The target was an alpha/beta hydrolase from Nocardia.

Target sequence: MYFEEFDSPGALSLDTAEALHDVAGRYSSTIVITANAHSVHAPLLPLCWEDLGIDAGTTVTVTADNGHYPPDIEDRRALGEFVSRFRQLTAPGAR

Starting nanobody (binder) sequence, numbered sequentially: QVQLVESGGGMVQPGGSLRLSCAASGFTFEKYFMSWVRRAPGKGPEWVSTISRDGSKTNYADSVKGRFTISRDNAKNTLYLQMNSLKPEDTALYYCAAFETDSAEDHWGQGTQVTVSS

Structure prediction before any mutation:
Amino acid sequence: MYFEEFDSPGALSLDTAEALHDVAGRYSSTIVITANAHSVHAPLLPLCWEDLGIDAGTTVTVTADNGHYPPDIEDRRALGEFVSRFRQLTAPGAR
Amino acid sequence: QVQLVESGGGMVQPGGSLRLSCAASGFTFEKYFMSWVRRAPGKGPEWVSTISRDGSKTNYADSVKGRFTISRDNAKNTLYLQMNSLKPEDTALYYCAAFETDSAEDHWGQGTQVTVSS
Repeated sequence: MYFEEFDSPGALSLDTAEALHDVAGRYSSTIVITANAHSVHAPLLPLCWEDLGIDAGTTVTVTADNGHYPPDIEDRRALGEFVSRFRQLTAPGAR
Repeated sequence: QVQLVESGGGMVQPGGSLRLSCAASGFTFEKYFMSWVRRAPGKGPEWVSTISRDGSKTNYADSVKGRFTISRDNAKNTLYLQMNSLKPEDTALYYCAAFETDSAEDHWGQGTQVTVSS
């Protein structure tokens, strides 16, 4: 099992939840997002993203496990892409 | 013993329809979010659709929106996928899966084959 813990750059929205669901769906890995003592499997994000209560500065933990294509390597790739996309999608607009 | 058993797969021509069922036992069905996931030959999994515990909320992959409908009957412990306007790219092994929030627990079926070809 691989994980990353980070502070979210910003809030989730339905659009960002759907985009993250699509990223996770490219992998056989089980991806779980935890924030504010709530955990949501990535496939549930479009329906449950509000339960996580993610805003700017919220501590988020993402885990990836049980990937098969190939074992271990897939989980690291899935986790890396998911977290990178999460940060990109929740980053403040103007820089 | 937790079991998810898919059925209703088969061979169908492009443009045809199929209805998949997933019979659940060994757990409290209405406490779980349910999903359909498919795996095409030589490809990774694709999350097709997800439905909330009471059936009031649904989500679909863009590739199936407008053609597929997820539903559930909590009195019968059964999940459904109505697949219309089927295309060759819908050919895959279709699994049902159950997820609970605030838990890492998940349950998976063995899958039912859908083949769309002339």

All structures and binding effects were computed rather than measured.

## Variant 1

Predicted binding strength for the K57R/F99Y/T101I variant was higher than for the starting design. In the binder's CDR2, Lys57 had only grazed target Leu47, whereas Arg57 lay against it and hydrogen-bonded to its backbone. In CDR3, Tyr99 kept the contacts with target His41 and Leu44 and added Pro43, while Ile101 settled against target Cys48, which threonine had only brushed. The added hydrogen bond and nonpolar contact plausibly helped, although no mutation was isolated. This variant became the template, the design on which further mutations were made.

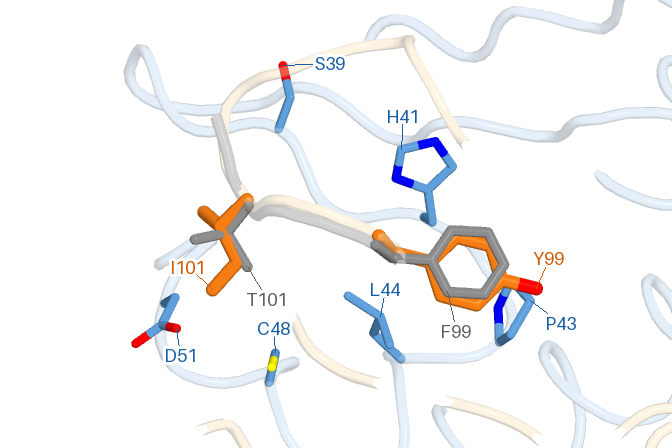
F99Y and T101I near target His41, Pro43, Leu44 and Cys48, with old side chains gray, new ones orange and target residues blue. Here and below, any dashes link polar atoms that lie close in one sampled model; only those that persist from model to model count as bonds in the text.

## Variant 2

With R57V introduced, binding was expected to decrease sharply relative to the template. The binder could no longer be placed reliably. Valine has neither arginine's reach nor its side-chain hydrogen-bond donors, so loss of the bond to the target Leu47 backbone was a likely cause. Arg57 was retained.

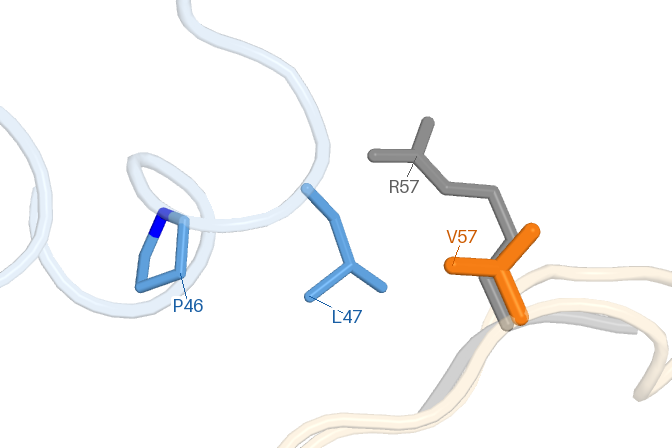
R57V beside target Pro46 and Leu47.

## Variant 3

When mutated by R57T, I101T and D106P, the binder was predicted to bind much less strongly. No dependable complex emerged. In the template, these positions had engaged target Leu47, Cys48 and Thr30, respectively, the last through a hydrogen bond from binder Asp106. Disrupting any of them could have contributed, and the variant was discarded.

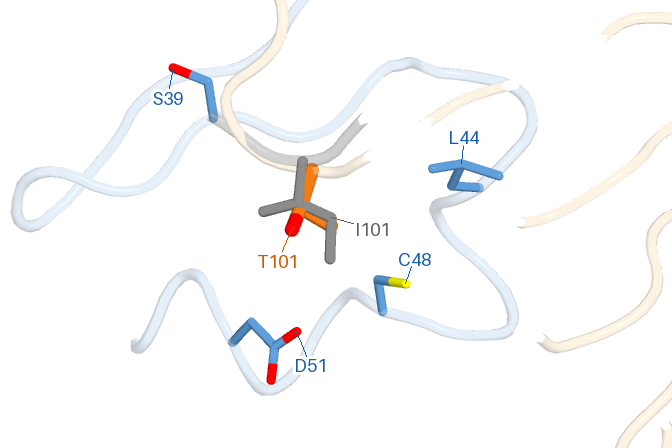
I101T near target Ser39, Leu44 and Cys48.

## Variant 4

In silico, S52Y, R57G and N59I greatly lowered affinity and left the binding mode uncertain. Binder Ser52 had skimmed target Leu47, and binder Asn59 had rested on target Pro46. Glycine removed the Arg57 side chain, which by analogy with variant 2 might alone have explained the loss. The template was unchanged.

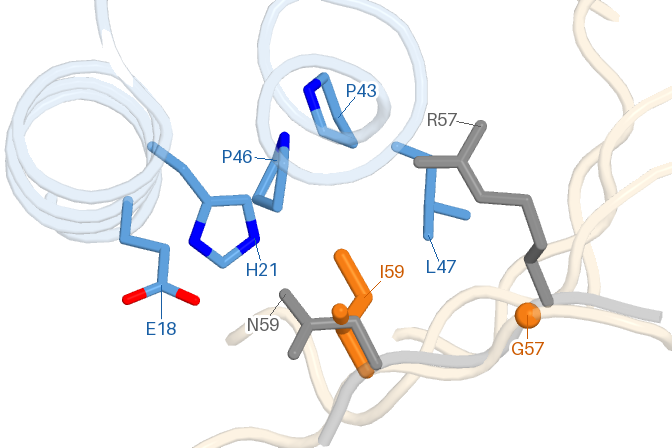
N59I and R57G near target Pro46 and Leu47.

## Variant 5

For the S52Y/I101T/E105W variant, predicted affinity fell far below that of the template. No reliable geometry was obtained. Large aromatic rings may have crowded target Leu47 and His41, which binder Ser52 and Glu105 had touched lightly, while threonine offered target Cys48 less nonpolar surface. None of the mutations was kept.

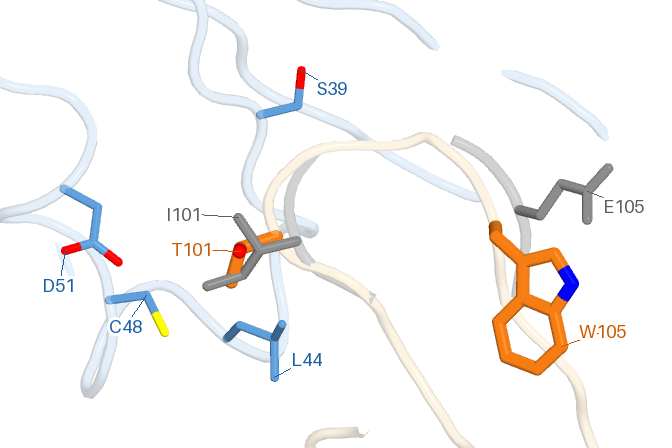
I101T and E105W, shown with target Ser39, Leu44 and Cys48.

## Variant 6

Y99G, E100L and A104P in the binder were expected to lower affinity severely. The complex could not be modelled with confidence. Glycine removed the ring that had covered target His41, Pro43 and Leu44. Proline, which lacks an amide hydrogen, may have disturbed the backbone hydrogen bond from binder Ala104 to target His41, a residue that binder Glu100 had scarcely contacted. The template was retained.

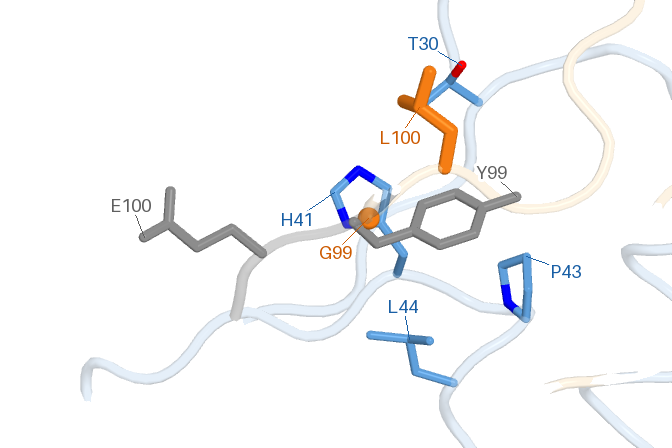
Y99G and E100L laid onto the template's pose, near target His41, Pro43 and Leu44.

## Variant 7

Computed binding strength for the E100N variant appeared lower than for the template. Glutamate's marginal contact with target His41 gave way to no stable contact, and the binder shifted. Among other changes, its Arg53 gained a salt bridge to target Asp51, while its Arg39 and Tyr99 lost packing against target Tyr69 and Pro43, respectively. The effect was therefore probably indirect, perhaps through the shape of CDR3. Glu100 was kept.

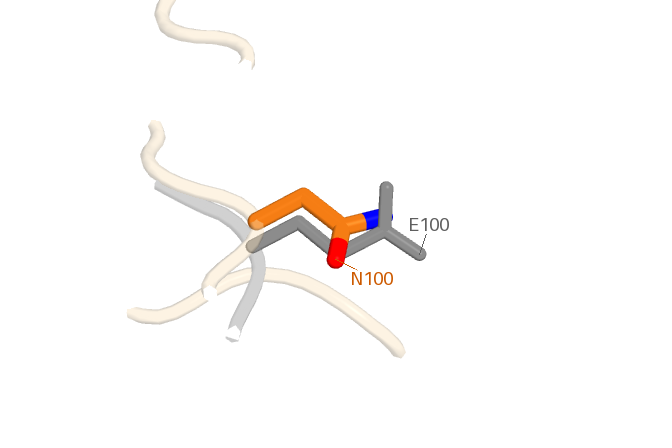
E100N, with the template binder laid onto the new pose.

## Variant 8

Once N59L was introduced, binding was expected to increase relative to the template. Asparagine had contacted target Pro46, whereas leucine spanned both Pro46 and Leu47, although binder Thr50 lost its contact with the latter. A nonpolar side chain apparently suited this hydrophobic stretch of helix. The variant became the template.

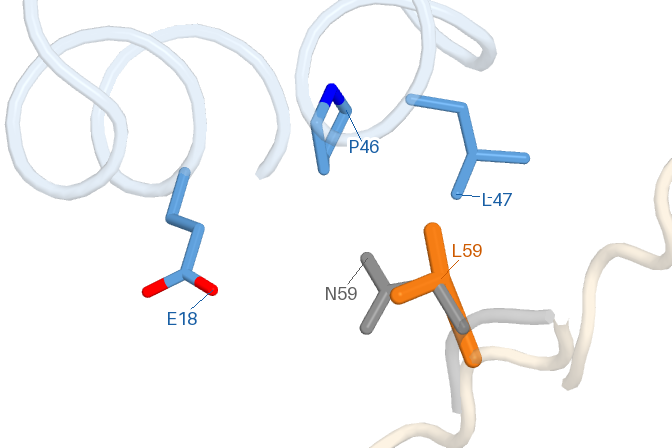
N59L beside target Pro46 and Leu47.

## Variant 9

Carrying R53P, T58I and Y99L, the binder was predicted to bind more strongly. Binder position 53 made no persistent contact before or after, and Ile58 gained only a glancing one with target Leu47. Binder Leu99 kept target His41 and Leu44 but gave up Pro43, which binder Trp47 picked up. Elsewhere, binder Thr50 regained target Leu47, and binder Arg39 lost its hydrogen bond to target Tyr69. These exchanges did not clearly explain the gain. All three mutations entered the template.

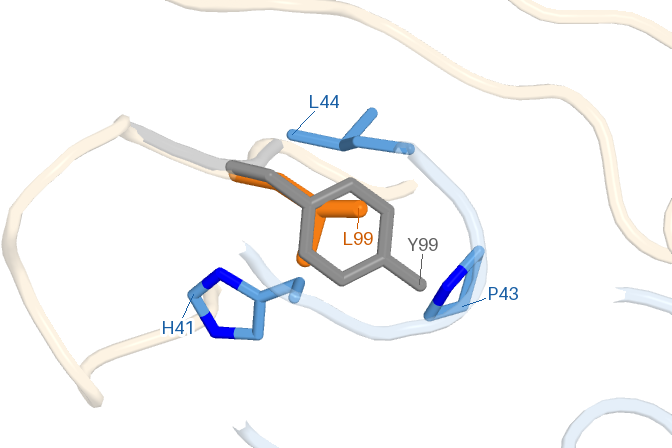
Y99L near target His41, Pro43 and Leu44.

## Variant 10

In silico, L59N, A104P and D106I lowered affinity. Binder Asn59 still reached target Pro46 and Leu47, but with a polar group. Binder positions 104 and 105 lost their backbone hydrogen bonds to target His41, and Ile106 leaned on that histidine instead of bonding to target Thr30. Reversing the favorable N59L and losing the backbone bonds were both plausible causes. The variant was set aside.

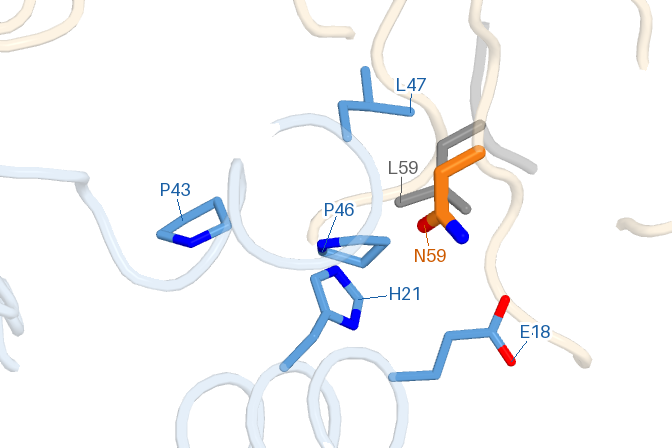
L59N beside target Pro46 and Leu47.

## Variant 11

For the I58T/E100Q/D106I variant, predicted affinity stayed about level with the template. Binder positions 58 and 100 remained peripheral. Ile106 again traded the hydrogen bond to target Thr30 for contact with His41, and binder Glu105 again lost its backbone bond. These changes thus seemed tolerable, pointing to L59N or A104P as the liability in variant 10. The template was not replaced.

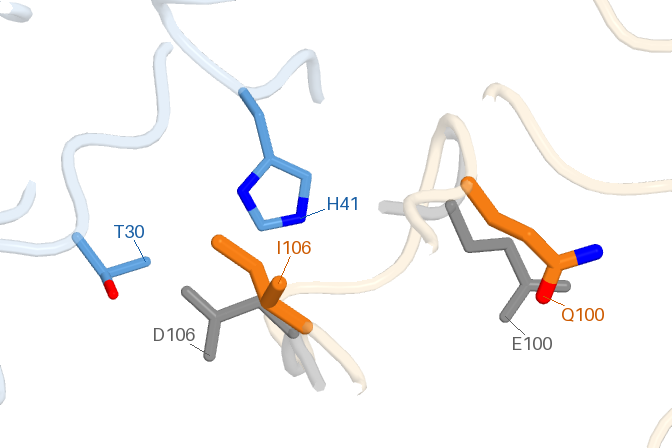
D106I and E100Q near target Thr30 and His41.

## Variant 12

F33Y, L59F and S103N in the binder were expected to lower affinity. In CDR1, Tyr33 preserved phenylalanine's contacts with target Leu44, Leu47 and Cys48, while in CDR2, Phe59 added target Glu18 and His21. Binder Asn103 kept the backbone hydrogen bond to target His41, but binder Glu105 lost its own. That loss, or a hydroxyl placed in a nonpolar patch, may have been responsible. The mutations were dropped.

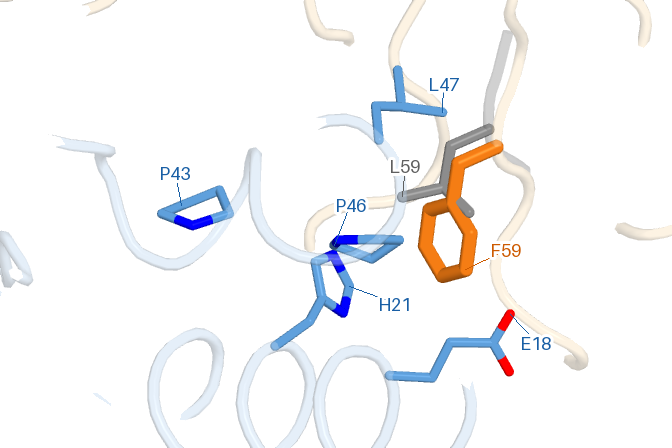
L59F near target Glu18, His21, Pro46 and Leu47.

## Variant 13

Modelled binding strength for the L59E/L99A/D106Q variant was far lower than for the template, and no trustworthy arrangement was found. Glutamate put a charge where leucine had met target Pro46 and Leu47, alanine offered little to cover target His41 and Leu44, and glutamine altered the partner of target Thr30. Losing the two leucines probably mattered most. The template was kept.

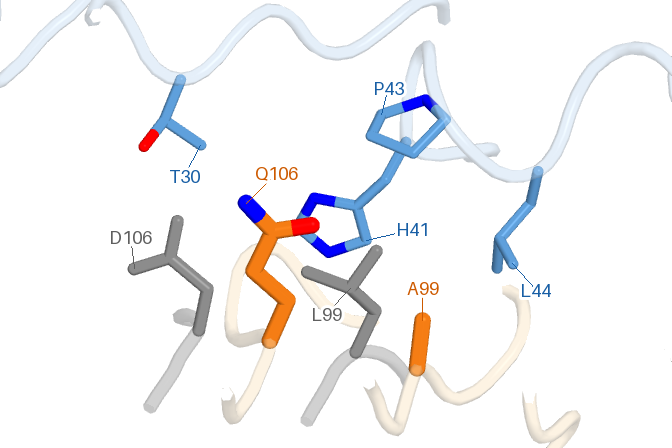
D106Q and L99A near target Thr30, His41 and Leu44.

## Variant 14

With L59F alone, binding was expected to stay about level with the template. The ring kept leucine's contacts with target Pro46 and Leu47 and extended to Glu18 and His21 without evident benefit. This suggested that the decline in variant 12 involved F33Y or S103N. Binder Leu59 was retained.

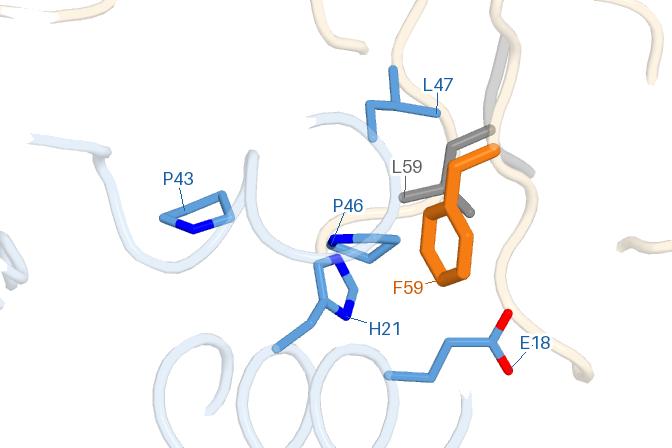
L59F with target Glu18, His21, Pro46 and Leu47.

## Variant 15

When mutated by S103A, E105R and D106G, the binder was predicted to bind far less strongly, and its position was unresolved. In the template, the backbones of Ser103 and Glu105 had bonded to target His41, and Asp106 to target Thr30. A charge reversal and a flexible glycine might have disorganized this segment. The variant was not carried forward.

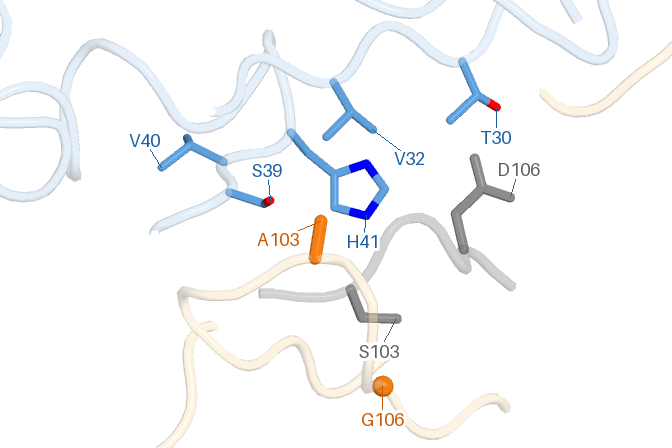
S103A and D106G near target Thr30, Ser39 and His41.

## Variant 16

In silico, I58Y, D102T and A104S lowered affinity steeply, giving no convincing complex. Binder Asp102 had hydrogen-bonded to the backbone of target Ser39 through both main chain and side chain, and binder Ala104 had bonded to target His41. Disturbing this pairing with the target strand was a possible cause, though added bulk at binder position 58, near target Leu47, could not be excluded. The template stood.

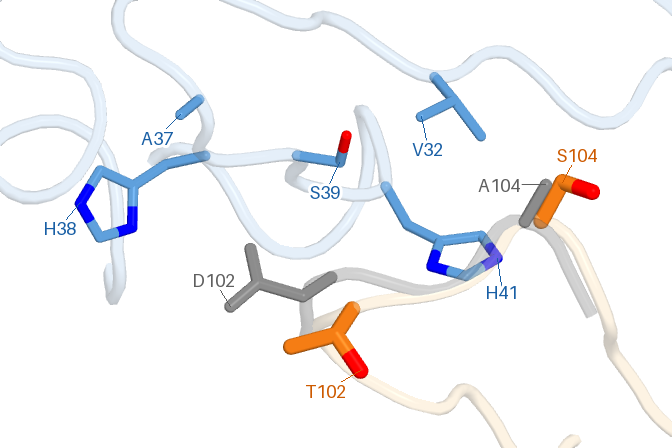
D102T and A104S near target His38, Ser39 and His41.

## Final design and target preferences

Variant 9 was the best overall, with a confidently modelled interface and far stronger predicted binding than the starting design. It carried R53P, K57R, T58I, N59L, F99L and T101I.

Final sequence: QVQLVESGGGMVQPGGSLRLSCAASGFTFEKYFMSWVRRAPGKGPEWVSTISPDGSRILYADSVKGRFTISRDNAKNTLYLQMNSLKPEDTALYYCAALEIDSAEDHWGQGTQVTVSS

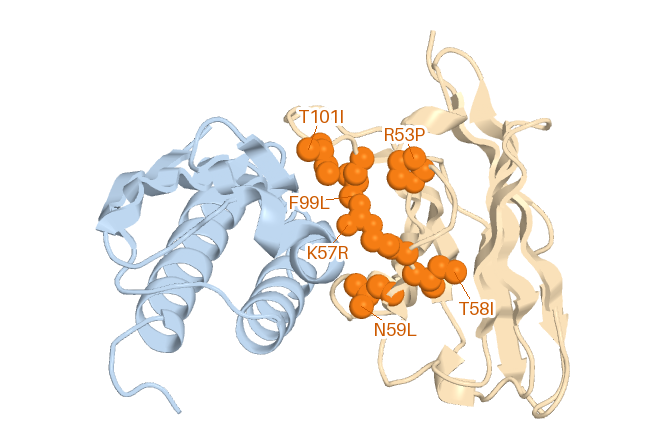
The final complex, with the target pale blue, the binder pale orange and side chains differing from the start as orange spheres.

The predictions favored nonpolar coverage of the target's helical Pro43–Cys48 patch by binder Phe33, Leu59, Leu99 and Ile101, assisted by Thr50, with Arg57 reaching the backbone of target Leu47. Leucine or phenylalanine suited binder position 59, and leucine or an aromatic residue was accommodated at 99. Binder residues 102–105 supplied backbone hydrogen bonds to target Ser39 and His41, whereas Asp106 appeared replaceable by isoleucine. Framework Arg39, Pro45 and Trp47 completed the interface around target Tyr69, Gly25–Tyr27 and Pro43, but were never varied.

The predictions disfavored small replacements for binder Arg57, and asparagine at 100. On the less direct evidence of combined mutations, they also argued against a negative charge at 59, glycine or alanine at 99, threonine at 101, and proline or glycine in the CDR3 segment that lay along the target strand.